# Substitutions in a minibinder against an AB hydrolase-1 domain-containing protein

The target was an AB hydrolase-1 domain-containing protein from leotiomyceta.

Target sequence: MATYETAKDQFVTVDGIKFAYRRFGRDHGVPLALLMHFRGTMDHWDPALVNPIAAKRPIILIDNAGVGRSEGEVPKVFSKWAQYYIDVLRAIGVNKADVLGFSMGGCVAQLVALNAPDLVRRLILCGTTPSTGEGVVPAASLEPFNRLKATKTEEEHKEAFMFSMFRTSENSRKAGEAAWKRITGARKDRSNSVDPANAHRQGIAFAKFMDRKQAKDASYDRLEELKMPVLIANGSEDLLLPEENSYVMWRKLRHAGAQLHLFPDSGHGFLWQYADVFSKIINDFLDDEPKISSRL

Starting binder sequence: MSILRIFGRNLTPEEMERIMKLVRDRPDVRVDIYPSSSSDSDAIEARLALLADLGFKASSEGNTITVHIDDFERN

The two are predicted to dock like this:
Amino acid sequence: MATYETAKDQFVTVDGIKFAYRRFGRDHGVPLALLMHFRGTMDHWDPALVNPIAAKRPIILIDNAGVGRSEGEVPKVFSKWAQYYIDVLRAIGVNKADVLGFSMGGCVAQLVALNAPDLVRRLILCGTTPSTGEGVVPAASLEPFNRLKATKTEEEHKEAFMFSMFRTSENSRKAGEAAWKRITGARKDRSNSVDPANAHRQGIAFAKFMDRKQAKDASYDRLEELKMPVLIANGSEDLLLPEENSYVMWRKLRHAGAQLHLFPDSGHGFLWQYADVFSKIINDFLDDEPKISSRL
Amino acid sequence: MSILRIFGRNLTPEEMERIMKLVRDRPDVRVDIYPSSSSDSDAIEARLALLADLGFKASSEGNTITVHIDDFERN
Repeated sequence: MATYETAKDQFVTVDGIKFAYRRFGRDHGVPLALLMHFRGTMDHWDPALVNPIAAKRPIILIDNAGVGRSEGEVPKVFSKWAQYYIDVLRAIGVNKADVLGFSMGGCVAQLVALNAPDLVRRLILCGTTPSTGEGVVPAASLEPFNRLKATKTEEEHKEAFMFSMFRTSENSRKAGEAAWKRITGARKDRSNSVDPANAHRQGIAFAKFMDRKQAKDASYDRLEELKMPVLIANGSEDLLLPEENSYVMWRKLRHAGAQLHLFPDSGHGFLWQYADVFSKIINDFLDDEPKISSRL
Repeated sequence: MSILRIFGRNLTPEEMERIMKLVRDRPDVRVDIYPSSSSDSDAIEARLALLADLGFKASSEGNTITVHIDDFERN
């Protein structure tokens, strides 16, 4: 069984763009597609999170347009990111998937589920936000995001990673160091972070998603359209996308019985910090019948 | 029914109080506070006491604390 570390690149051409993807893990069942954060590629996931999930179901990773090993350039609106993910999944023969989105990938995952509800069985929203609306708040400071945007060297990337995704407790700092080693050491031919020009386009797409006046491609007013099961998760001290925004999504998804999972003493990187626990939560949620695990 | 799950590792009394106040007015909410990897009856007992001081009715089973918000203290 191929793992996150051993999975080979595959390619598909959609709308004249060659997309790189990986499909690995268990060879049957509903696949989980993972949608990546700002400046990340499919080489920027944590094997400690992904591999326990891959043991129970297929995993699909996709470098979107302008990302990693895919051609094209990053679209300036999230609805086009979402459409590319939809088109790639369908082009590789996936008619039903579970979808996990982290950070900006969570914004896009909302749009995938809204625009192609027949494709999405269950939705997982990690460290993310809906579009702007009542109760949605910005980060207290732009410094964490600006550090992530400005990084050029590996050392700068690590410093921004630690600063923006982990907290100051000894436990959080140690977890961040360990996660950095796992993420950067997992793949031998690891892609670089998204280039500055395409990272700028990612920022534009996010700014449009969060601009109430440009709400055509937004999620806030449409969240109640979602009918599939939804799990929402966040660190309680997220410096980039505050936990308040996860409360907003949870409240707006009351009709669907949405779950909210909060991780104290962690922030945007909660899924790396608690990868062993969170992978179990994901597997319980994605099993045919969701469970309340007493061993978490 | 809406479910909030709070991971109990390093959960402080201040964080627990803050989170519980955010959901106080949600009568259809179930809150679970679950342990990290080990049980500690003193931590469970202290958390139950704090929840009672905040006006919530809670119980524990298998080291998981469960609160139903519709069981919010009534006079």

All structures and binding effects described here were predicted by computation, and none was measured in the laboratory.

## The binder's first strand and its surroundings

The first mutant, I3->F/E15->G/V23->A, was predicted to bind far worse than the starting sequence. Originally, binder I3 had formed backbone hydrogen bonds with target W250 and L260, while E15 and V23, in the binder's first helix, lay against target P264 and W250, respectively. The mutant could not be placed reliably on the target. Shortening both helix side chains may have removed packing, and glycine tends to weaken helices, but no single substitution could be blamed.

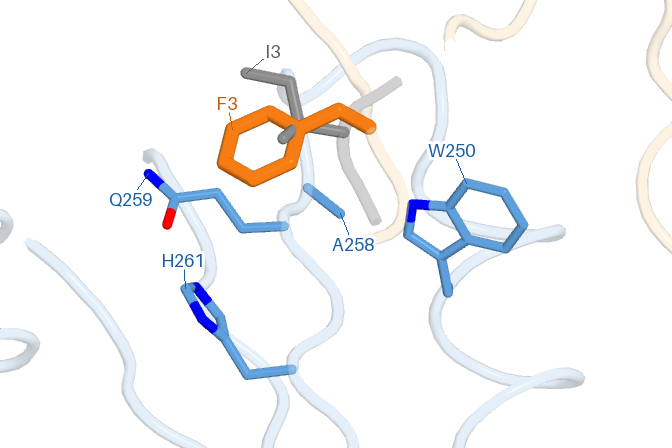
Binder substitution I3->F, with the old side chain in gray, the new one in orange, and target W250, A258, Q259 and H261 in blue. Only one of the repeated predictions is pictured each time, with dashes for its possible hydrogen bonds; the text follows the consensus of the predictions, so the two can differ.

I6->Y/L22->A/P35->R was predicted to destabilize the complex severely. In the parent sequence, meaning the best design up to that point, binder I6 rested on target P264, binder L22 met target Y247 and R251, and binder P35 grazed target L296. The mutant had no dependable binding geometry, so crowding by tyrosine and a gap left by alanine remained conjectures.

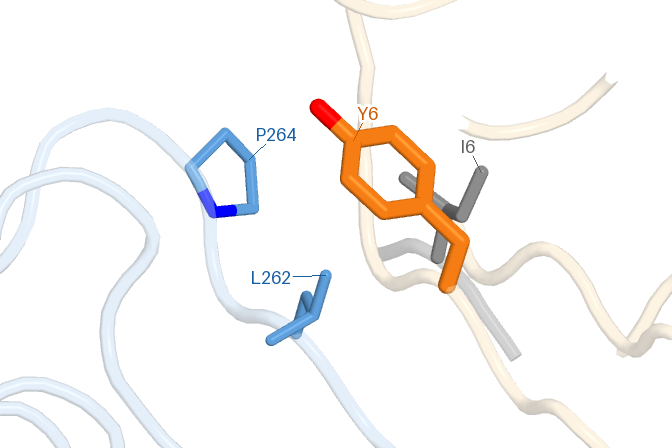
Binder substitution I6->Y beside target L262 and P264.

With R5->Y, predicted binding was essentially unchanged, and the parent sequence was kept. Arginine and tyrosine both packed against target H261 and made backbone hydrogen bonds to the backbone of target L260 and L262. Tyrosine also reached target Q259, while binder N10 lost its hydrogen bond to target D265. Because strands pair through their main chains, this position could probably accept a different side chain without losing its main role.

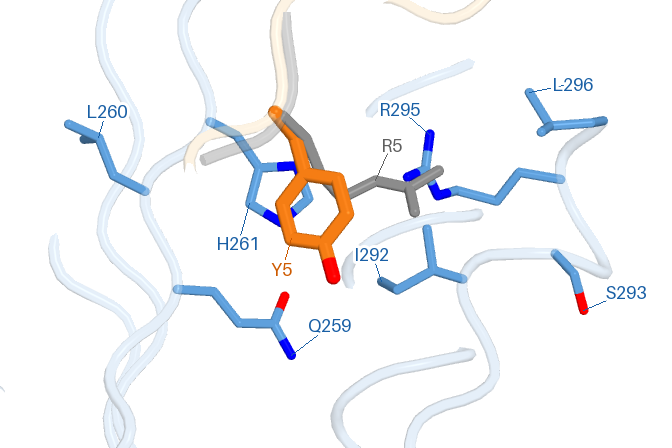
Binder substitution R5->Y with nearby target residues, including Q259, L260 and H261.

The single substitution D28->L was predicted to destabilize the complex greatly. Binder D28, on the second strand, had packed against target R254 and formed a salt bridge with it. Leucine is similar in size but uncharged, and no credible arrangement of the complex emerged for it. The charge pair therefore appeared important in this parent sequence.

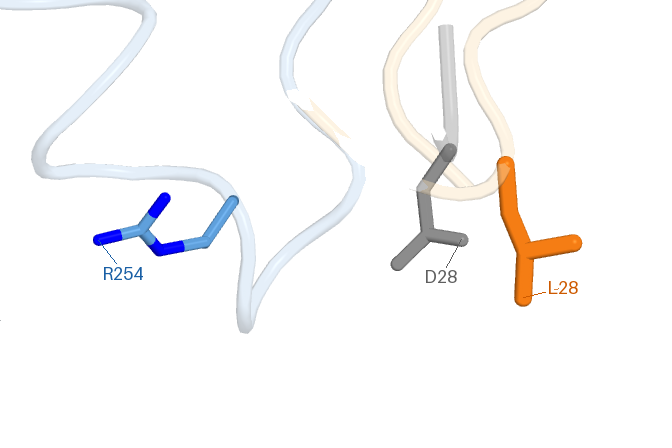
Binder substitution D28->L next to target R254.

The mutant F7->H/S36->L was predicted to bind better and became the parent sequence. Binder F7 had packed against target F263, Y274 and V277. Histidine preserved the F263 contact and the backbone pairing with target L262, packed against target H261 and I281, and added a hydrogen bond to H261. A ring able to hydrogen-bond may suit this partly polar patch. Binder S36 had only skimmed target L296, and L36 made no persistent contact, but the two substitutions were never separated. Elsewhere, binder R5 gained packing with target Q259 and binder E15 with target E237, whereas binder I3 lost its backbone hydrogen bonds.

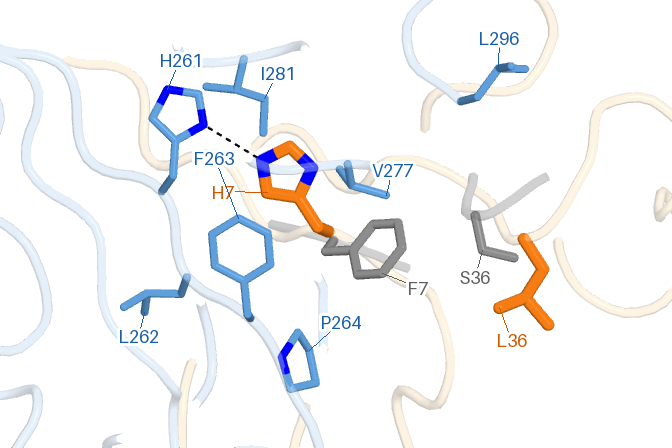
Binder substitutions F7->H/S36->L with target residues including H261, F263, V277, I281 and L296.

## The binder's strands near target Q259 and L296

I3->L/P35->M was predicted to bind much worse than the new parent sequence. Where binder I3 had only brushed target W250 and L260, leucine restored the backbone hydrogen bonds to both and packed against target Q259. Methionine, however, gave up the contact between binder P35 and target L296, and binder R5 and E15 lost packing. Gains at one residue thus did not ensure a better interface overall.

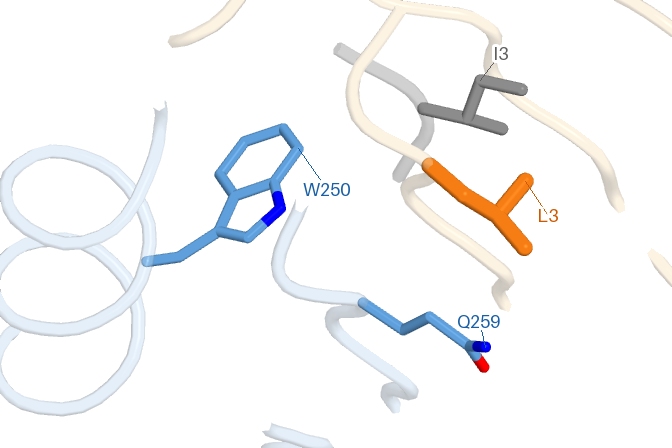
Binder substitution I3->L beside target W250 and Q259.

A large destabilization was predicted for I3->M/Y34->E. Methionine at binder position 3 made the same contacts that leucine had, and binder R5 again lost its packing with target Q259. Binder Y34 had been in marginal contact with target L296, whereas glutamate found no lasting partner. Replacing an aromatic strand residue with a charged one might have unsettled the binder's own sheet.

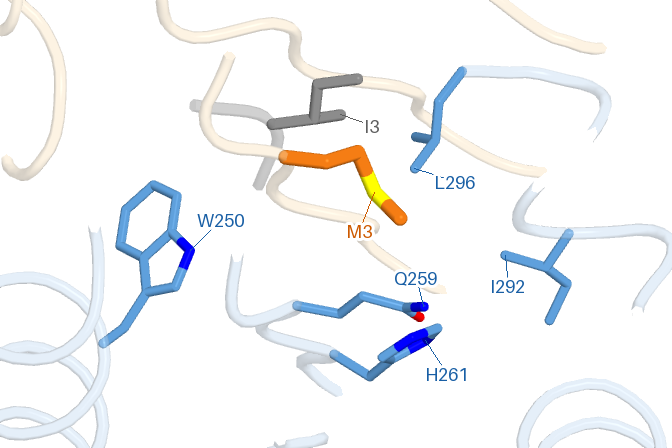
Binder substitution I3->M with target W250, Q259, H261, I292 and L296.

The mutant D32->E/Y34->M was predicted to bind far worse. Neither aspartate nor glutamate at binder position 32 engaged the target consistently, and methionine lost only the faint contact of binder Y34 with target L296. Binder R5 exchanged packing for a hydrogen bond at target Q259, and binder E15 ceased to pack against target E237. These modest changes did not explain so large an effect.

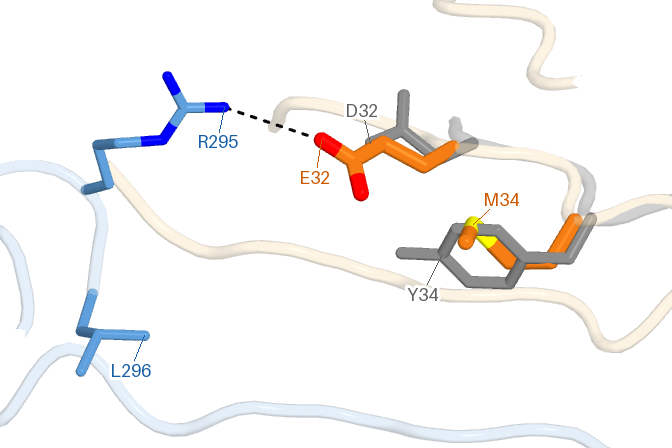
Binder substitutions D32->E/Y34->M near target R295 and L296.

Together, P35->K/F72->E were predicted to destabilize the complex. Binder P35 had rested on target L296, which lysine did not, and binder position 72 had no regular contact before or after. The cost may have come from losing proline's packing and rigidity, or from removing a hydrophobic side chain elsewhere in the binder.

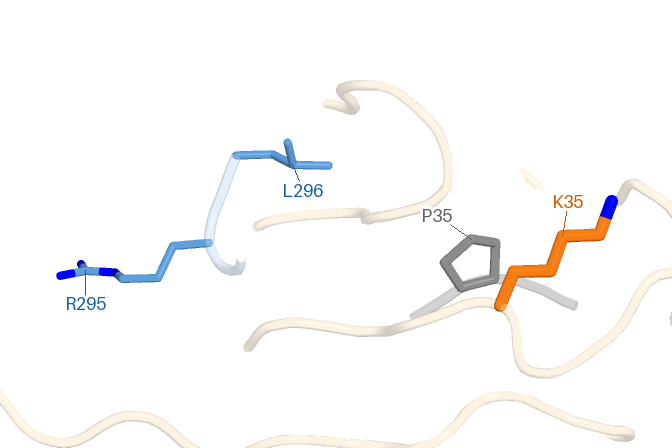
Binder substitution P35->K near target R295 and L296.

On its own, I3->L was predicted to destabilize the complex strongly. Leucine again replaced isoleucine's glancing contacts with backbone hydrogen bonds to target W250 and L260 and packing against target Q259. Meanwhile, binder R5 lost its packing with Q259, and binder E15 lost packing with target E237 and a hydrogen bond to target D265. This substitution alone was therefore enough to harm this parent sequence, although the contacts did not clearly show why.

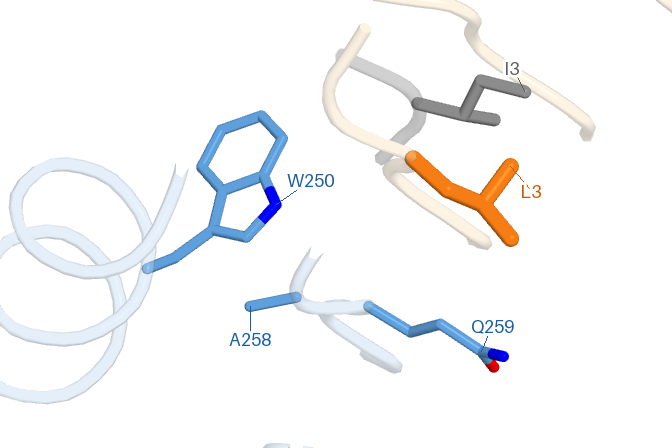
Binder substitution I3->L with target W250, A258 and Q259.

## The face around target Y247 and W250

The mutant I3->L/L22->K/R26->M was predicted to stabilize the complex, and all three substitutions passed into the parent sequence. Binder L22 had made only slight contacts, whereas lysine formed a salt bridge with target E244 and lay along target Y247. Binder R26 had hydrogen-bonded to Y247 but sat close to the like charge of target R251. Methionine removed that positive charge and packed against target W250 and R251. Binder L3 made the same contacts as in earlier mutants, binder V23 regained W250, and the backbone of binder P27 bonded to target R254.

Since I3->L had been harmful alone, the benefit presumably depended on one or both of its companions, perhaps through better charge matching with the target helix. The packing of binder R5 with target Q259 and of binder E15 with target E237 disappeared here too, so those losses alone could not account for the earlier setbacks.

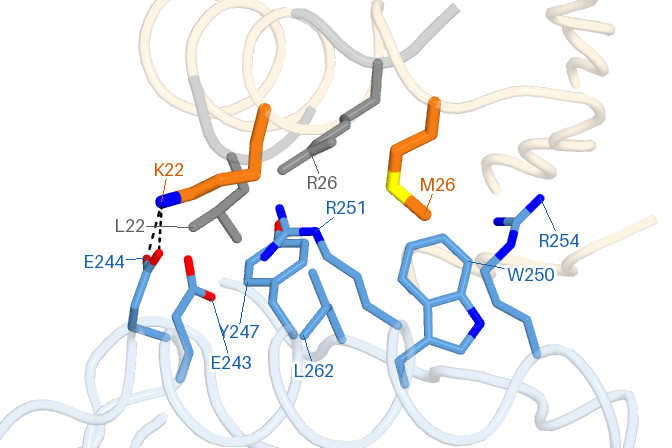
Binder substitutions L22->K/R26->M with target residues including E244, Y247, W250, R251 and R254.

Much worse binding was predicted for L3->F/L4->F/M26->R. Both phenylalanines kept the contacts of the leucines they replaced, including those of binder L4 with target W250, L260 and L262, and binder F3 added target A258 and H261. Arginine packed against target Y247 in place of W250 and R251. Binder S2 and V23 also came off W250, and the salt bridge from binder R18 to target E243 broke. Either the bulkier rings or the restored charge could have disrupted the cluster around the tryptophan.

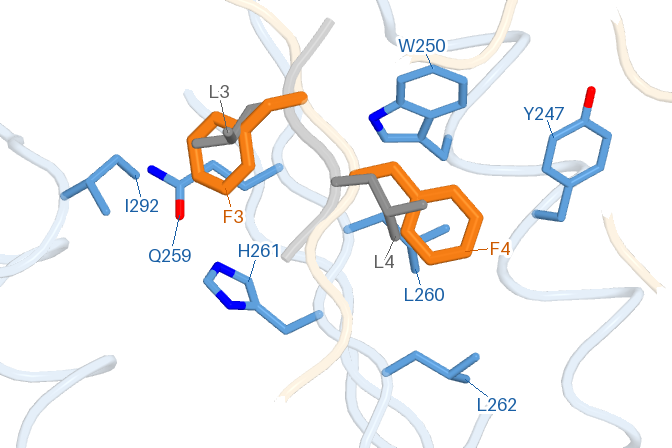
Binder substitutions L3->F/L4->F with target residues including W250, Q259, L260, H261 and L262.

The I19->A mutant was predicted to bind worse than the parent sequence. Binder I19 had extended from the helix to target L262, while alanine merely grazed target Y247. The salt bridge between binder R18 and target E243 was lost, as was a hydrogen bond between binder E15 and target S236. The larger hydrophobic side chain may have helped hold the helix in position for these polar contacts.

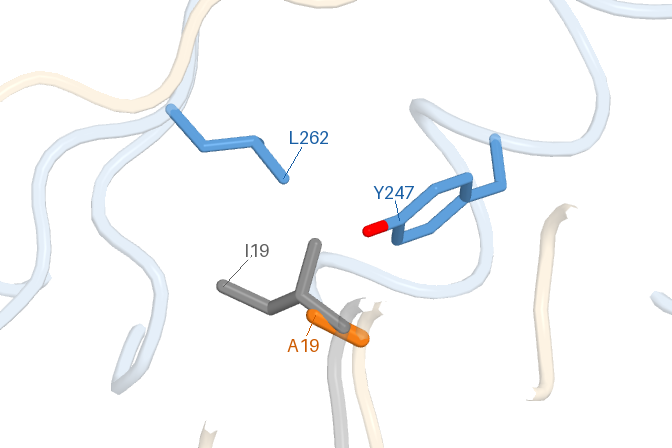
Binder substitution I19->A beside target Y247 and L262.

## The ends of the binder's first strand and the adjoining loop

G8->S was predicted to stabilize the complex and was carried into the parent sequence. Neither glycine nor serine had a sustained contact with the target, so the effect was probably indirect. Binder I6 gained packing against target L262, and binder R9 against target N171 and D265, although binder I19 lost L262 and binder E15 lost its hydrogen bond to target S236. Serine allows less backbone freedom than glycine and may have steadied the end of the strand.

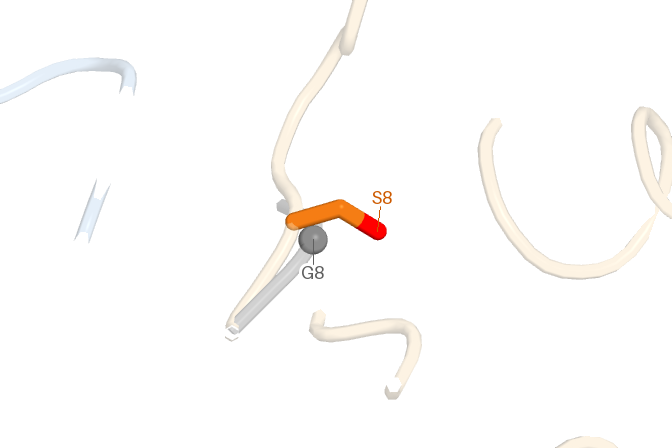
Binder substitution G8->S, with no target residue near enough to be drawn.

For L11->M, the prediction was worse binding, and leucine was retained. Both side chains packed against target P264. With methionine, however, binder I6 lost target L262, and the packing of binder R9 shifted from target N171 and D265 to Y274. A renewed salt bridge between binder K22 and target E244 evidently did not compensate. Branched leucine may have supported the loop better than flexible methionine.

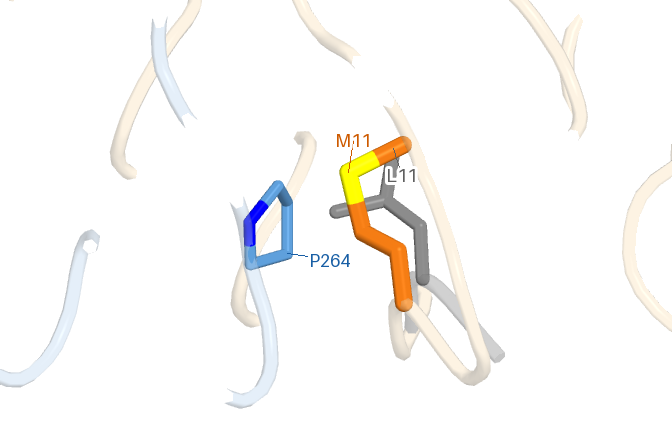
Binder substitution L11->M next to target P264.

The mutant S2->L/Y34->I was predicted to bind about as well as the parent sequence and was not adopted. Leucine kept the packing of binder S2 against target W250 and R254 but lacked its hydrogen bond to R254, which gained one from the backbone of binder D28. Neither tyrosine nor isoleucine at binder position 34 held a contact with the target. Both positions seemed to tolerate these hydrophobic replacements, at least in combination.

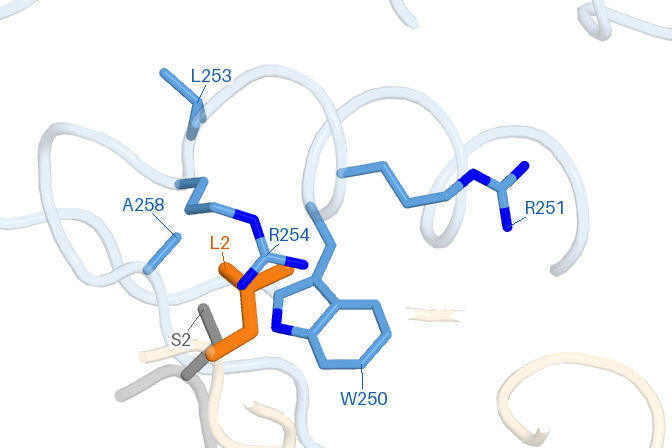
Binder substitution S2->L with target W250, R251, L253, R254 and A258.

## The interface as a whole

The best design carried I3->L/F7->H/G8->S/L22->K/R26->M/S36->L. It was predicted to bind far better than the starting sequence, and its interface was modelled with confidence.

Final binder sequence: MSLLRIHSRNLTPEEMERIMKKVRDMPDVRVDIYPLSSSDSDAIEARLALLADLGFKASSEGNTITVHIDDFERN

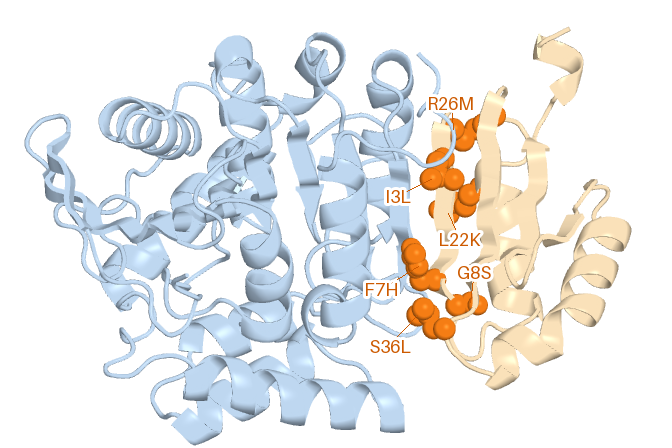
The whole final complex, with the target in pale blue, the binder in pale orange, and side chains that differ from the start as orange spheres.

The predictions favored a binder strand whose backbone, at positions 3, 5 and 7, paired with target L260 and L262. Aliphatic binder residues L4, I6 and L11 covered the nonpolar surface running from target W250 to P264, and binder H7 combined ring packing with a hydrogen bond to target H261. Serine was preferred to glycine at binder position 8, leucine to methionine at 11, and isoleucine to alanine at 19. Binder L36 ultimately packed against target Y274 and V277.

Along the target helix, the favored design surrounded W250 with binder S2, L4, V23, M26 and V29, a mostly hydrophobic group. It also paired positively charged binder R18 with target E243 and laid the long side chain of binder K22 against target Y247, although that lysine's salt bridge was absent from the final model.

The predictions argued against replacing acidic binder D28 with leucine and against making I3->L without the accompanying substitutions at 22 and 26. More tentatively, because the evidence came from combined substitutions, they disfavored phenylalanine at binder positions 3 and 4, the loss of binder P35, and a positive charge at binder position 26 near target R251.